# Minibinder substitutions against a DUF4254 domain-containing protein

The target is a DUF4254 domain-containing protein from an Acidobacteriota bacterium.

Target sequence: MTGYYGKPLLLKILFVMGLLSSQAGGPNRCLPDRDRKALDKNSGPIERFLLLAKIGERQTSRLGGPFPAQPTWGEQRPLRGQRSPAEVLDVHDCAWSELLEELFDWKPQHPHDRDAIQELLRRARRVEKKLIDLRQTGTAYHPAPTEIDSRLQTSLQRIREVEERLLTLSN

Starting binder sequence: SEREEIKRRMEEAAARMMKARDELDEALGKVDPDTRDELLDIFFELREAANRLYKGPATMARADEVFAKLEKLEKAIKKVT

Co-folded model of the target and the binder:
Amino acid sequence: MTGYYGKPLLLKILFVMGLLSSQAGGPNRCLPDRDRKALDKNSGPIERFLLLAKIGERQTSRLGGPFPAQPTWGEQRPLRGQRSPAEVLDVHDCAWSELLEELFDWKPQHPHDRDAIQELLRRARRVEKKLIDLRQTGTAYHPAPTEIDSRLQTSLQRIREVEERLLTLSN
Amino acid sequence: SEREEIKRRMEEAAARMMKARDELDEALGKVDPDTRDELLDIFFELREAANRLYKGPATMARADEVFAKLEKLEKAIKKVT
Repeated sequence: MTGYYGKPLLLKILFVMGLLSSQAGGPNRCLPDRDRKALDKNSGPIERFLLLAKIGERQTSRLGGPFPAQPTWGEQRPLRGQRSPAEVLDVHDCAWSELLEELFDWKPQHPHDRDAIQELLRRARRVEKKLIDLRQTGTAYHPAPTEIDSRLQTSLQRIREVEERLLTLSN
Repeated sequence: SEREEIKRRMEEAAARMMKARDELDEALGKVDPDTRDELLDIFFELREAANRLYKGPATMARADEVFAKLEKLEKAIKKVT
């Protein structure tokens, strides 16, 4: 316990809170810089929703599946700069979580908003299918299958929450 | 036969993908992070198409998709090397 609640304490709390916010990264820091920059160029909510869903869906191709029947693909070390499956799922969860948060306070105002909701739902359903397929096939070949399966389950739950919200908005 | 042509294309694709992967890894060490991410995206799309061809029903359409994405990767590597 430190004396952070007097004037010196308040300054120390603000300093620690600043460090924790910077180090934690939050949703804004968990996306790669290229994706964050692309989001920052879009001020409209629909454009941001569609971009977040595109970022999230792109991560499923980065997970891959079992390597092809050509064994040399599966035996090569990771490429330079390649993110681990856990890091890929972190970006996936980050994008869909930010989308879910932005959808929480948003209501459709225009008929074209319905088209966007349907496109978002279509992308989320593709991601759900891909994550289910990866759990069925990908974990069998992973060196830590229980850990990657647990991460896939968490990501699958997140996408299902997004689908549920989108379905509510489409009514 | 179409079946034999698909098998021949699969063998050619495998050899070219192995070579392209080696060239890609070298290129990834020479480029900025944004270009690296772009190249990796192209590679992962190719891998996904290849998995469909090699691990599912092998069809000429799936072979065509692999070759299109392989050519895209090869072009992207040449552009930065």

All structures and binding changes here are computed predictions, not laboratory measurements.

## D41E, F43M and Y54W

With D41E, F43M and Y54W, the binder is predicted to hold the target more loosely than the starting design does. In binder helix 2, Asp41 forms salt bridges with target Arg34, Arg58 and Arg62, whereas the longer Glu41 keeps only the bridge to Arg62. Met43 trades target Trp73 for Pro66 and Phe67, and Trp54 shifts from target Pro68 to Pro71. The lost charge pairing is a plausible cost, but no substitution is tested alone.

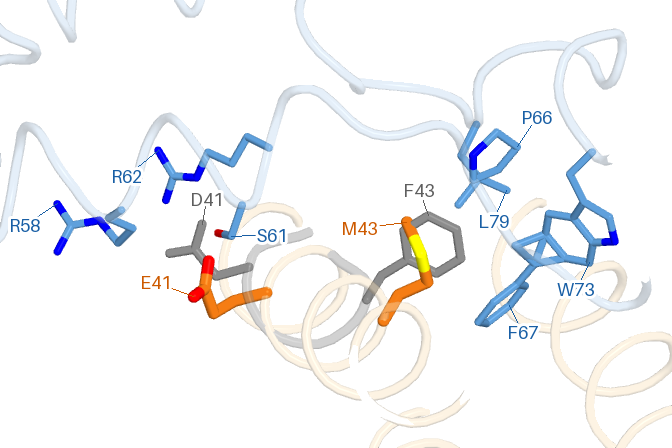
D41E and F43M, with old side chains in gray, new ones in orange, and target residues including Arg58, Arg62, Phe67 and Leu79 in blue. In every panel, a dashed line is a polar contact in that particular model; the text goes by what most predictions agree on, which may be fewer bonds.

## D25Q

The D25Q mutant's predicted binding outperforms the starting design's. In binder helix 1, Gln25 gives up a salt bridge to target Arg77 and adds a hydrogen bond to the backbone of Pro78, retaining the contacts with Leu79 and Arg80. An amide can donate hydrogen bonds as well as accept them, which probably suits this loop's exposed backbone. The mutant becomes the incumbent, the best design so far.

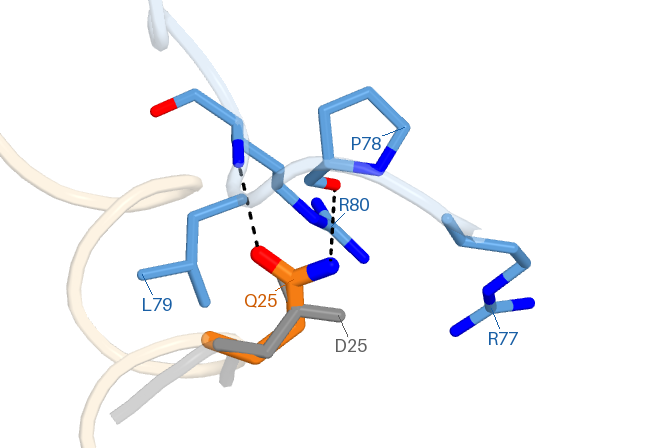
D25Q beside target Arg77, Pro78, Leu79 and Arg80.

## R21E, F44T and A50M

When R21E, F44T and A50M enter the incumbent, predicted binding declines sharply. Binder Arg21 normally hydrogen-bonds to the backbone of target Arg77, Phe44 rests against target Ser61, Arg62 and Gln82, and Ala50 grazes target Pro68. The mutant has no reliable placement, so its contacts cannot show whether the charge reversal, the lost ring or the added bulk is responsible.

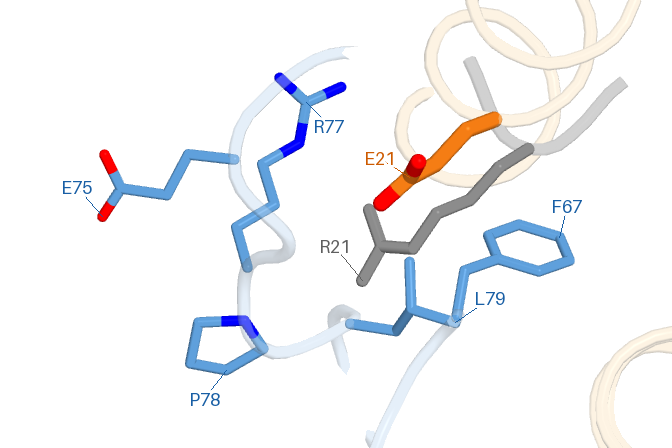
R21E near target Phe67, Glu75, Arg77 and Leu79.

## E38D

Swapping in E38D leaves an about equally good binder in the model. Glu38, in helix 2, hardly reaches target Arg34, while Asp38 forms a salt bridge with it. However, binder Asp41 loses its own bridge to Arg34, and binder Asp34 loses one to target Lys37. The charge pairs seem to be reshuffled without net gain, and the incumbent stays.

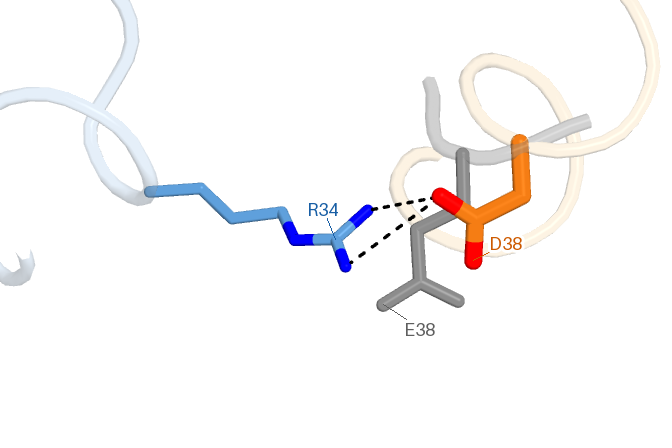
E38D beside target Arg34.

## Q25L, E38L and F43R

After Q25L, E38L and F43R, predicted affinity is far lower. Leucine cannot make binder Gln25's side-chain hydrogen bonds, and E38L removes an acid near target Arg34. F43R puts a charge where the binder's ring meets hydrophobic target Phe67 and Leu79. Any of these could hurt, and the model finds no trustworthy arrangement to distinguish them.

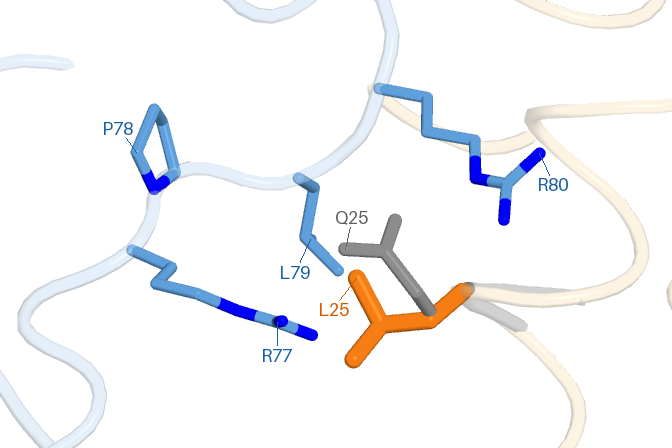
Q25L, overlaid on the earlier design's pose, beside target Arg77, Pro78, Leu79 and Arg80.

## R36L

With R36L, the binder is expected to bind more loosely. Arg36, in helix 2, only brushes target Arg80 and Gly81, and Leu36 packs against Gly81. These contacts do not explain the decline.

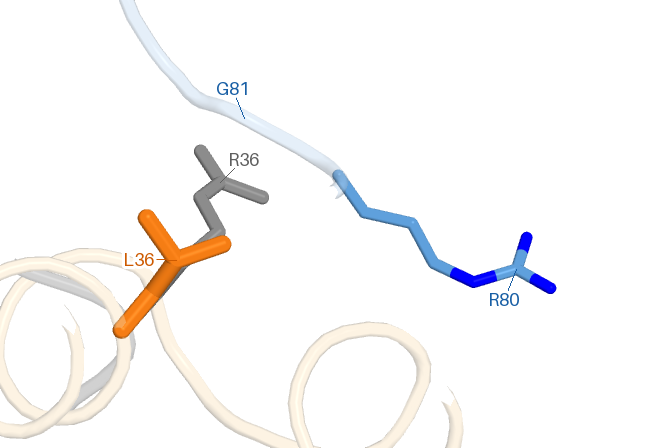
R36L beside target Arg80 and Gly81.

## L28F, D37P and E48W

The L28F, D37P and E48W mutant falls far short of the incumbent in predicted binding. Binder Leu28 normally touches target Leu79, while Asp37 and Glu48 form salt bridges with target Arg83 and Lys130, respectively. The mutant removes both acids, adds bulky rings and puts a proline in helix 2, where it may distort the backbone. Its position on the target is uncertain, and the blame cannot be divided.

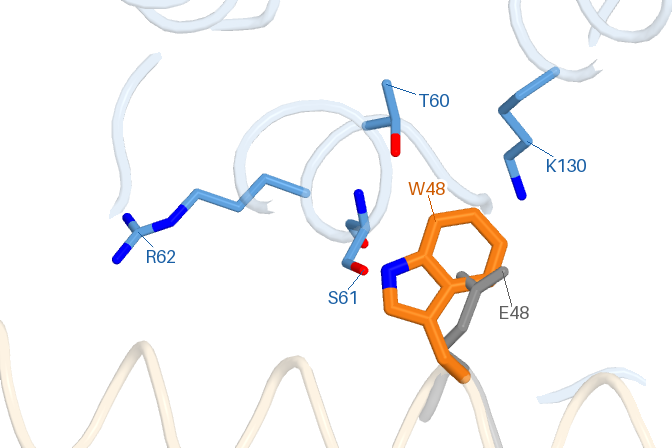
E48W, overlaid on the earlier design's pose, near target Ser61, Arg62 and Lys130.

## E38D, R47N and K55Y

When E38D, R47N and K55Y are introduced together, predicted binding improves. Binder Asp38 again pairs with target Arg34. Asn47 hydrogen-bonds to the backbone of target Gly65, where Arg47 used Gly64, and still touches Phe67. Tyr55, like the lysine before it, lies against target Pro68.

Since E38D alone is neutral, the gain probably involves R47N or K55Y. Both remove positive charge, which may help against an arginine-rich site. All three are carried forward.

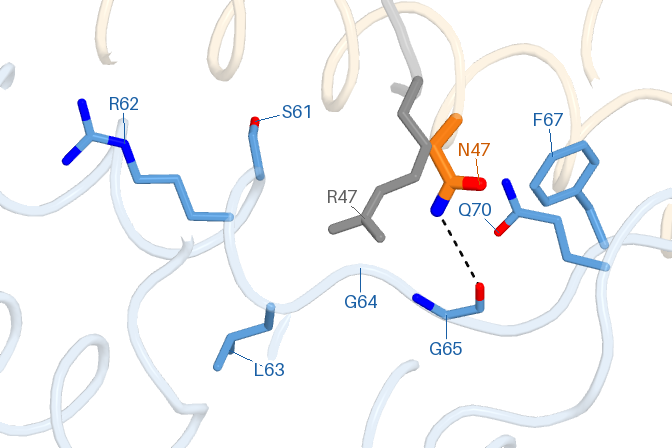
R47N beside target Gly64, Gly65 and Phe67.

## R36H

Swapping in R36H gives a weaker predicted binder. His36 gains a hydrogen bond to the backbone of target Arg80 and packs against Gly81. Meanwhile, target Arg34 switches its salt bridge from binder Asp38 to Asp37, and binder Leu40 loses contact with Gly81. As with leucine, closer contact at position 36 does not make up for replacing arginine.

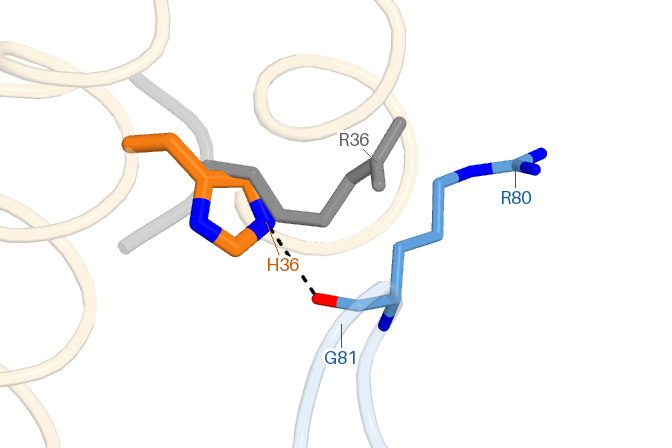
R36H beside target Arg80 and Gly81.

## Y55V

After Y55V, computed affinity is about the same. Tyr55, late in helix 2, lies against target Pro68, while the smaller valine makes no lasting contact. The ring therefore looks dispensable, although the incumbent keeps it.

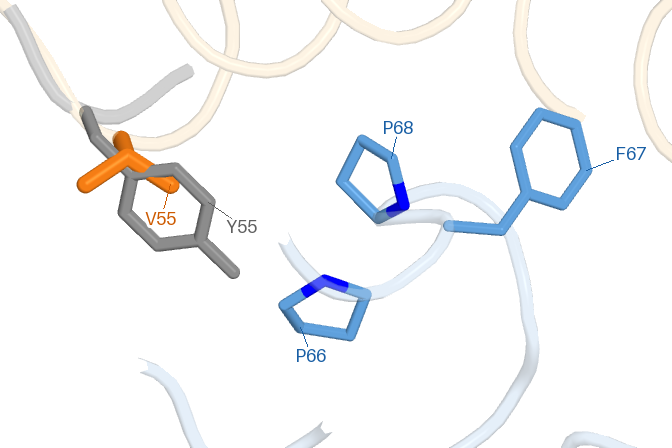
Y55V near target Pro66, Phe67 and Pro68.

## R36D

With R36D, the binder is predicted to bind far more loosely. Asp36 has no stable target contact. In binder helix 1, Leu24 and Leu28 also lose target Leu79, and Gln25 loses its bond to target Pro78. Since leucine, histidine and aspartate all fare worse, Arg36 may act indirectly, perhaps by steadying the binder's helices amid its many acidic residues.

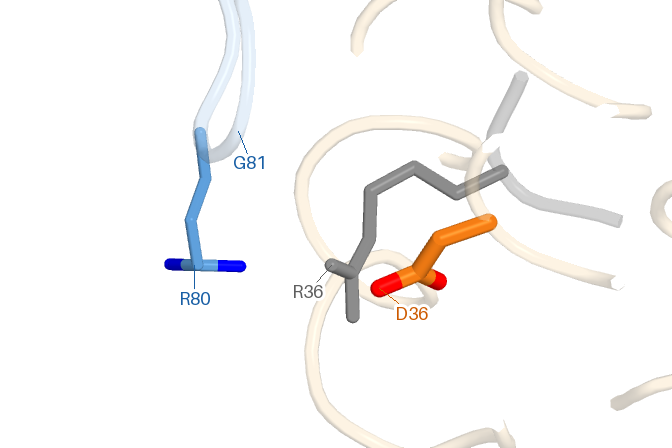
R36D near target Arg80 and Gly81.

## F44L

The F44L mutant underperforms the incumbent in predicted binding. Phe44, midway along helix 2, covers target Ser61, Arg62 and Gln82, but Leu44 reaches only Arg62. Binder Leu28 also loses contact with target Arg80. A broad, flat ring probably fills this spot better than a smaller branched chain.

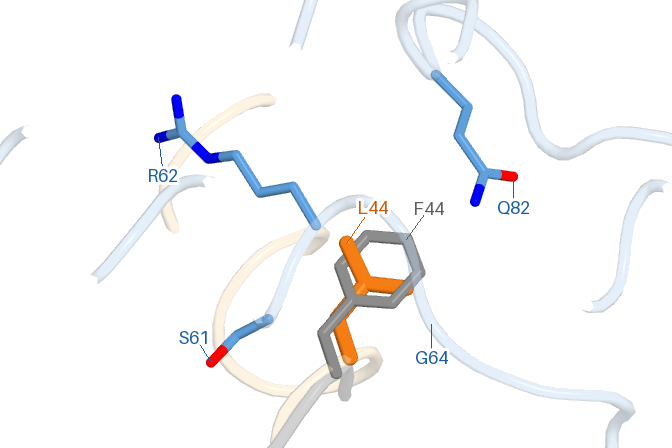
F44L among target Ser61, Arg62, Gly64 and Gln82.

## A14S, R21K and N51S

When A14S, R21K and N51S are introduced, predicted binding holds steady. Binder position 14 barely meets target Ala69 either way. Lys21 keeps the packing on target Leu79 and hydrogen-bonds to Gln70 instead of the Arg77 backbone. Ser51 loses Asn51's bond to the backbone of target Pro66. These bonds appear replaceable, unless the effects cancel, and the incumbent stays.

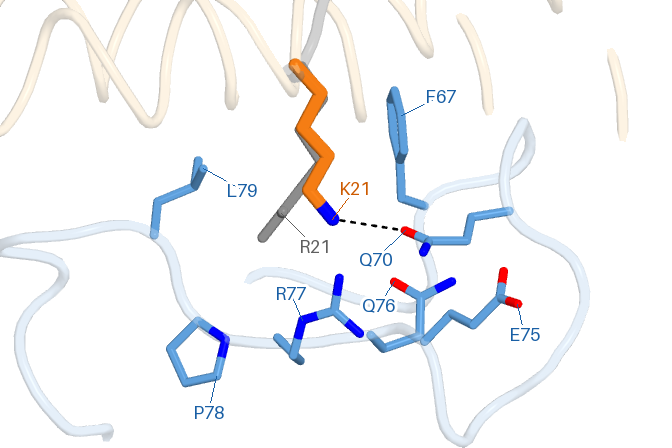
R21K near target Phe67, Gln70, Arg77 and Leu79.

## M17I, M18E and N47Q

Swapping in M17I, M18E and N47Q leaves predicted binding about as good as before. In binder helix 1, Met17 touches target Phe67 and Met18 touches Ala69, but neither replacement holds a contact. Gln47 packs against target Gly64 without Asn47's bond to Gly65. This suggests that neither the methionine contacts nor that bond is essential. None of the substitutions is kept.

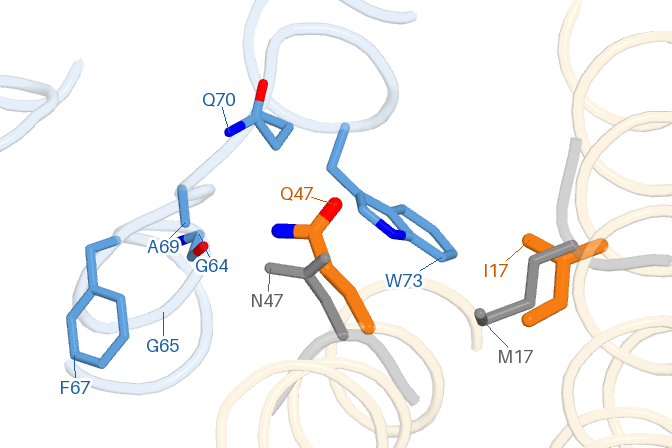
N47Q and M17I near target Gly64, Gly65, Phe67 and Ala69.

## D37R, E48Q and Y54V

After D37R, E48Q and Y54V, expected affinity is much lower. D37R places a positive charge near target Arg34 and Arg83, E48Q removes the charge that pairs with target Lys130, and Y54V takes a ring off target Pro68. Repulsion and lost charge pairing are plausible causes, but the model cannot place the mutant with confidence, and none is isolated.

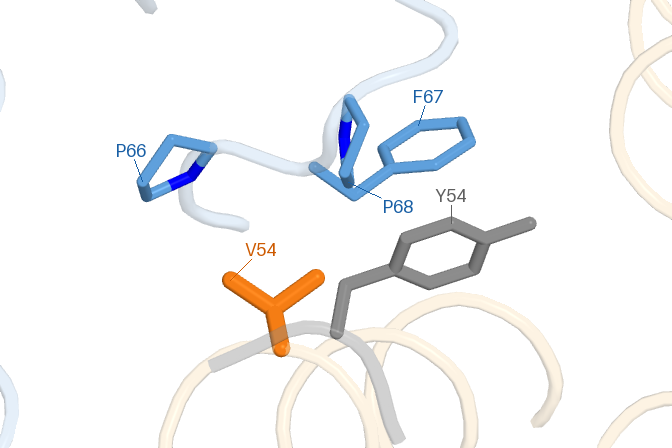
Y54V, overlaid on the earlier design's pose, near target Pro66, Phe67 and Pro68.

## D37E

With D37E, the binder is predicted to bind far more tightly. In the incumbent's helix 2, Asp37 only skims target Arg34 and Arg83. Glu37 forms salt bridges with target Arg62 and Arg83, packs against Pro32 and Arg34, and hydrogen-bonds to Arg34 through its backbone. Binder Asp34 and Asp41 also regain their bridges to target Lys37 and Arg34, respectively. The extra methylene apparently brings the charge within reach of the arginine cluster. This mutant becomes the incumbent.

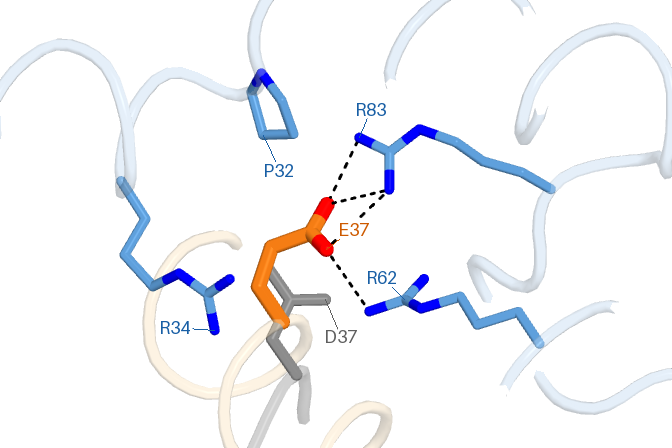
D37E among target Pro32, Arg34, Arg62 and Arg83.

## R21F

The R21F mutant's predicted binding parallels the incumbent's. Phe21 loses the hydrogen bond to the backbone of target Arg77 but still packs against Phe67, Gln70 and Leu79. Together with the lysine result, this suggests that packing matters more than charge at binder position 21. Arg21 stays.

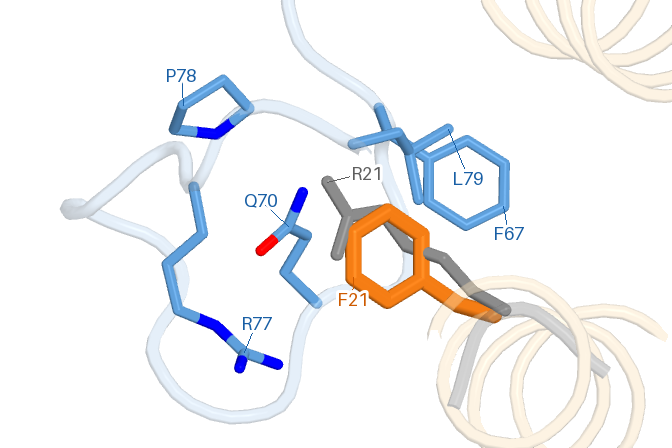
R21F beside target Phe67, Gln70, Arg77 and Leu79.

## The final design

The best design carries D25Q, D37E, E38D, R47N and K55Y. Its interface is modelled with confidence, and its predicted binding is far better than the starting design's.

Final binder sequence: SEREEIKRRMEEAAARMMKARDELQEALGKVDPDTREDLLDIFFELNEAANRLYYGPATMARADEVFAKLEKLEKAIKKVT

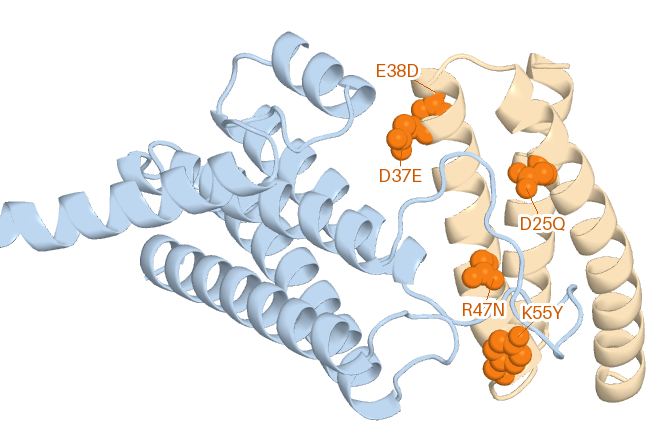
The final complex, with the target in pale blue, the binder in pale orange and the side chains that differ from the start as orange spheres.

## What the target wants from a binder

The predictions favor acids on binder helix 2 facing target Arg34, Arg58, Arg62 and Arg83. Reach matters, and glutamate over aspartate at binder position 37 is the clearest gain. Binder Asp41 and Glu48, the latter paired with target Lys130, look worth keeping, although they are replaced only in combinations.

Along the target's loops, the predictions favor binder Gln25 for backbone hydrogen bonds and Phe44 for its broad ring. Binder Leu24, Leu28, Leu40 and Phe43 supply hydrophobic packing around target Leu79. Binder position 21 accepts arginine, phenylalanine or, in combination, lysine. Positions 17, 18, 47, 51 and 55 appear tolerant of the replacements tried, on evidence mostly from combined substitutions.

The predictions argue against shrinking binder Phe44 or replacing binder Arg36, especially with aspartate, even though Arg36 hardly touches the target. On the weaker evidence of combined mutants, they also disfavor proline or positive charge at binder position 37 and a charged side chain at position 43.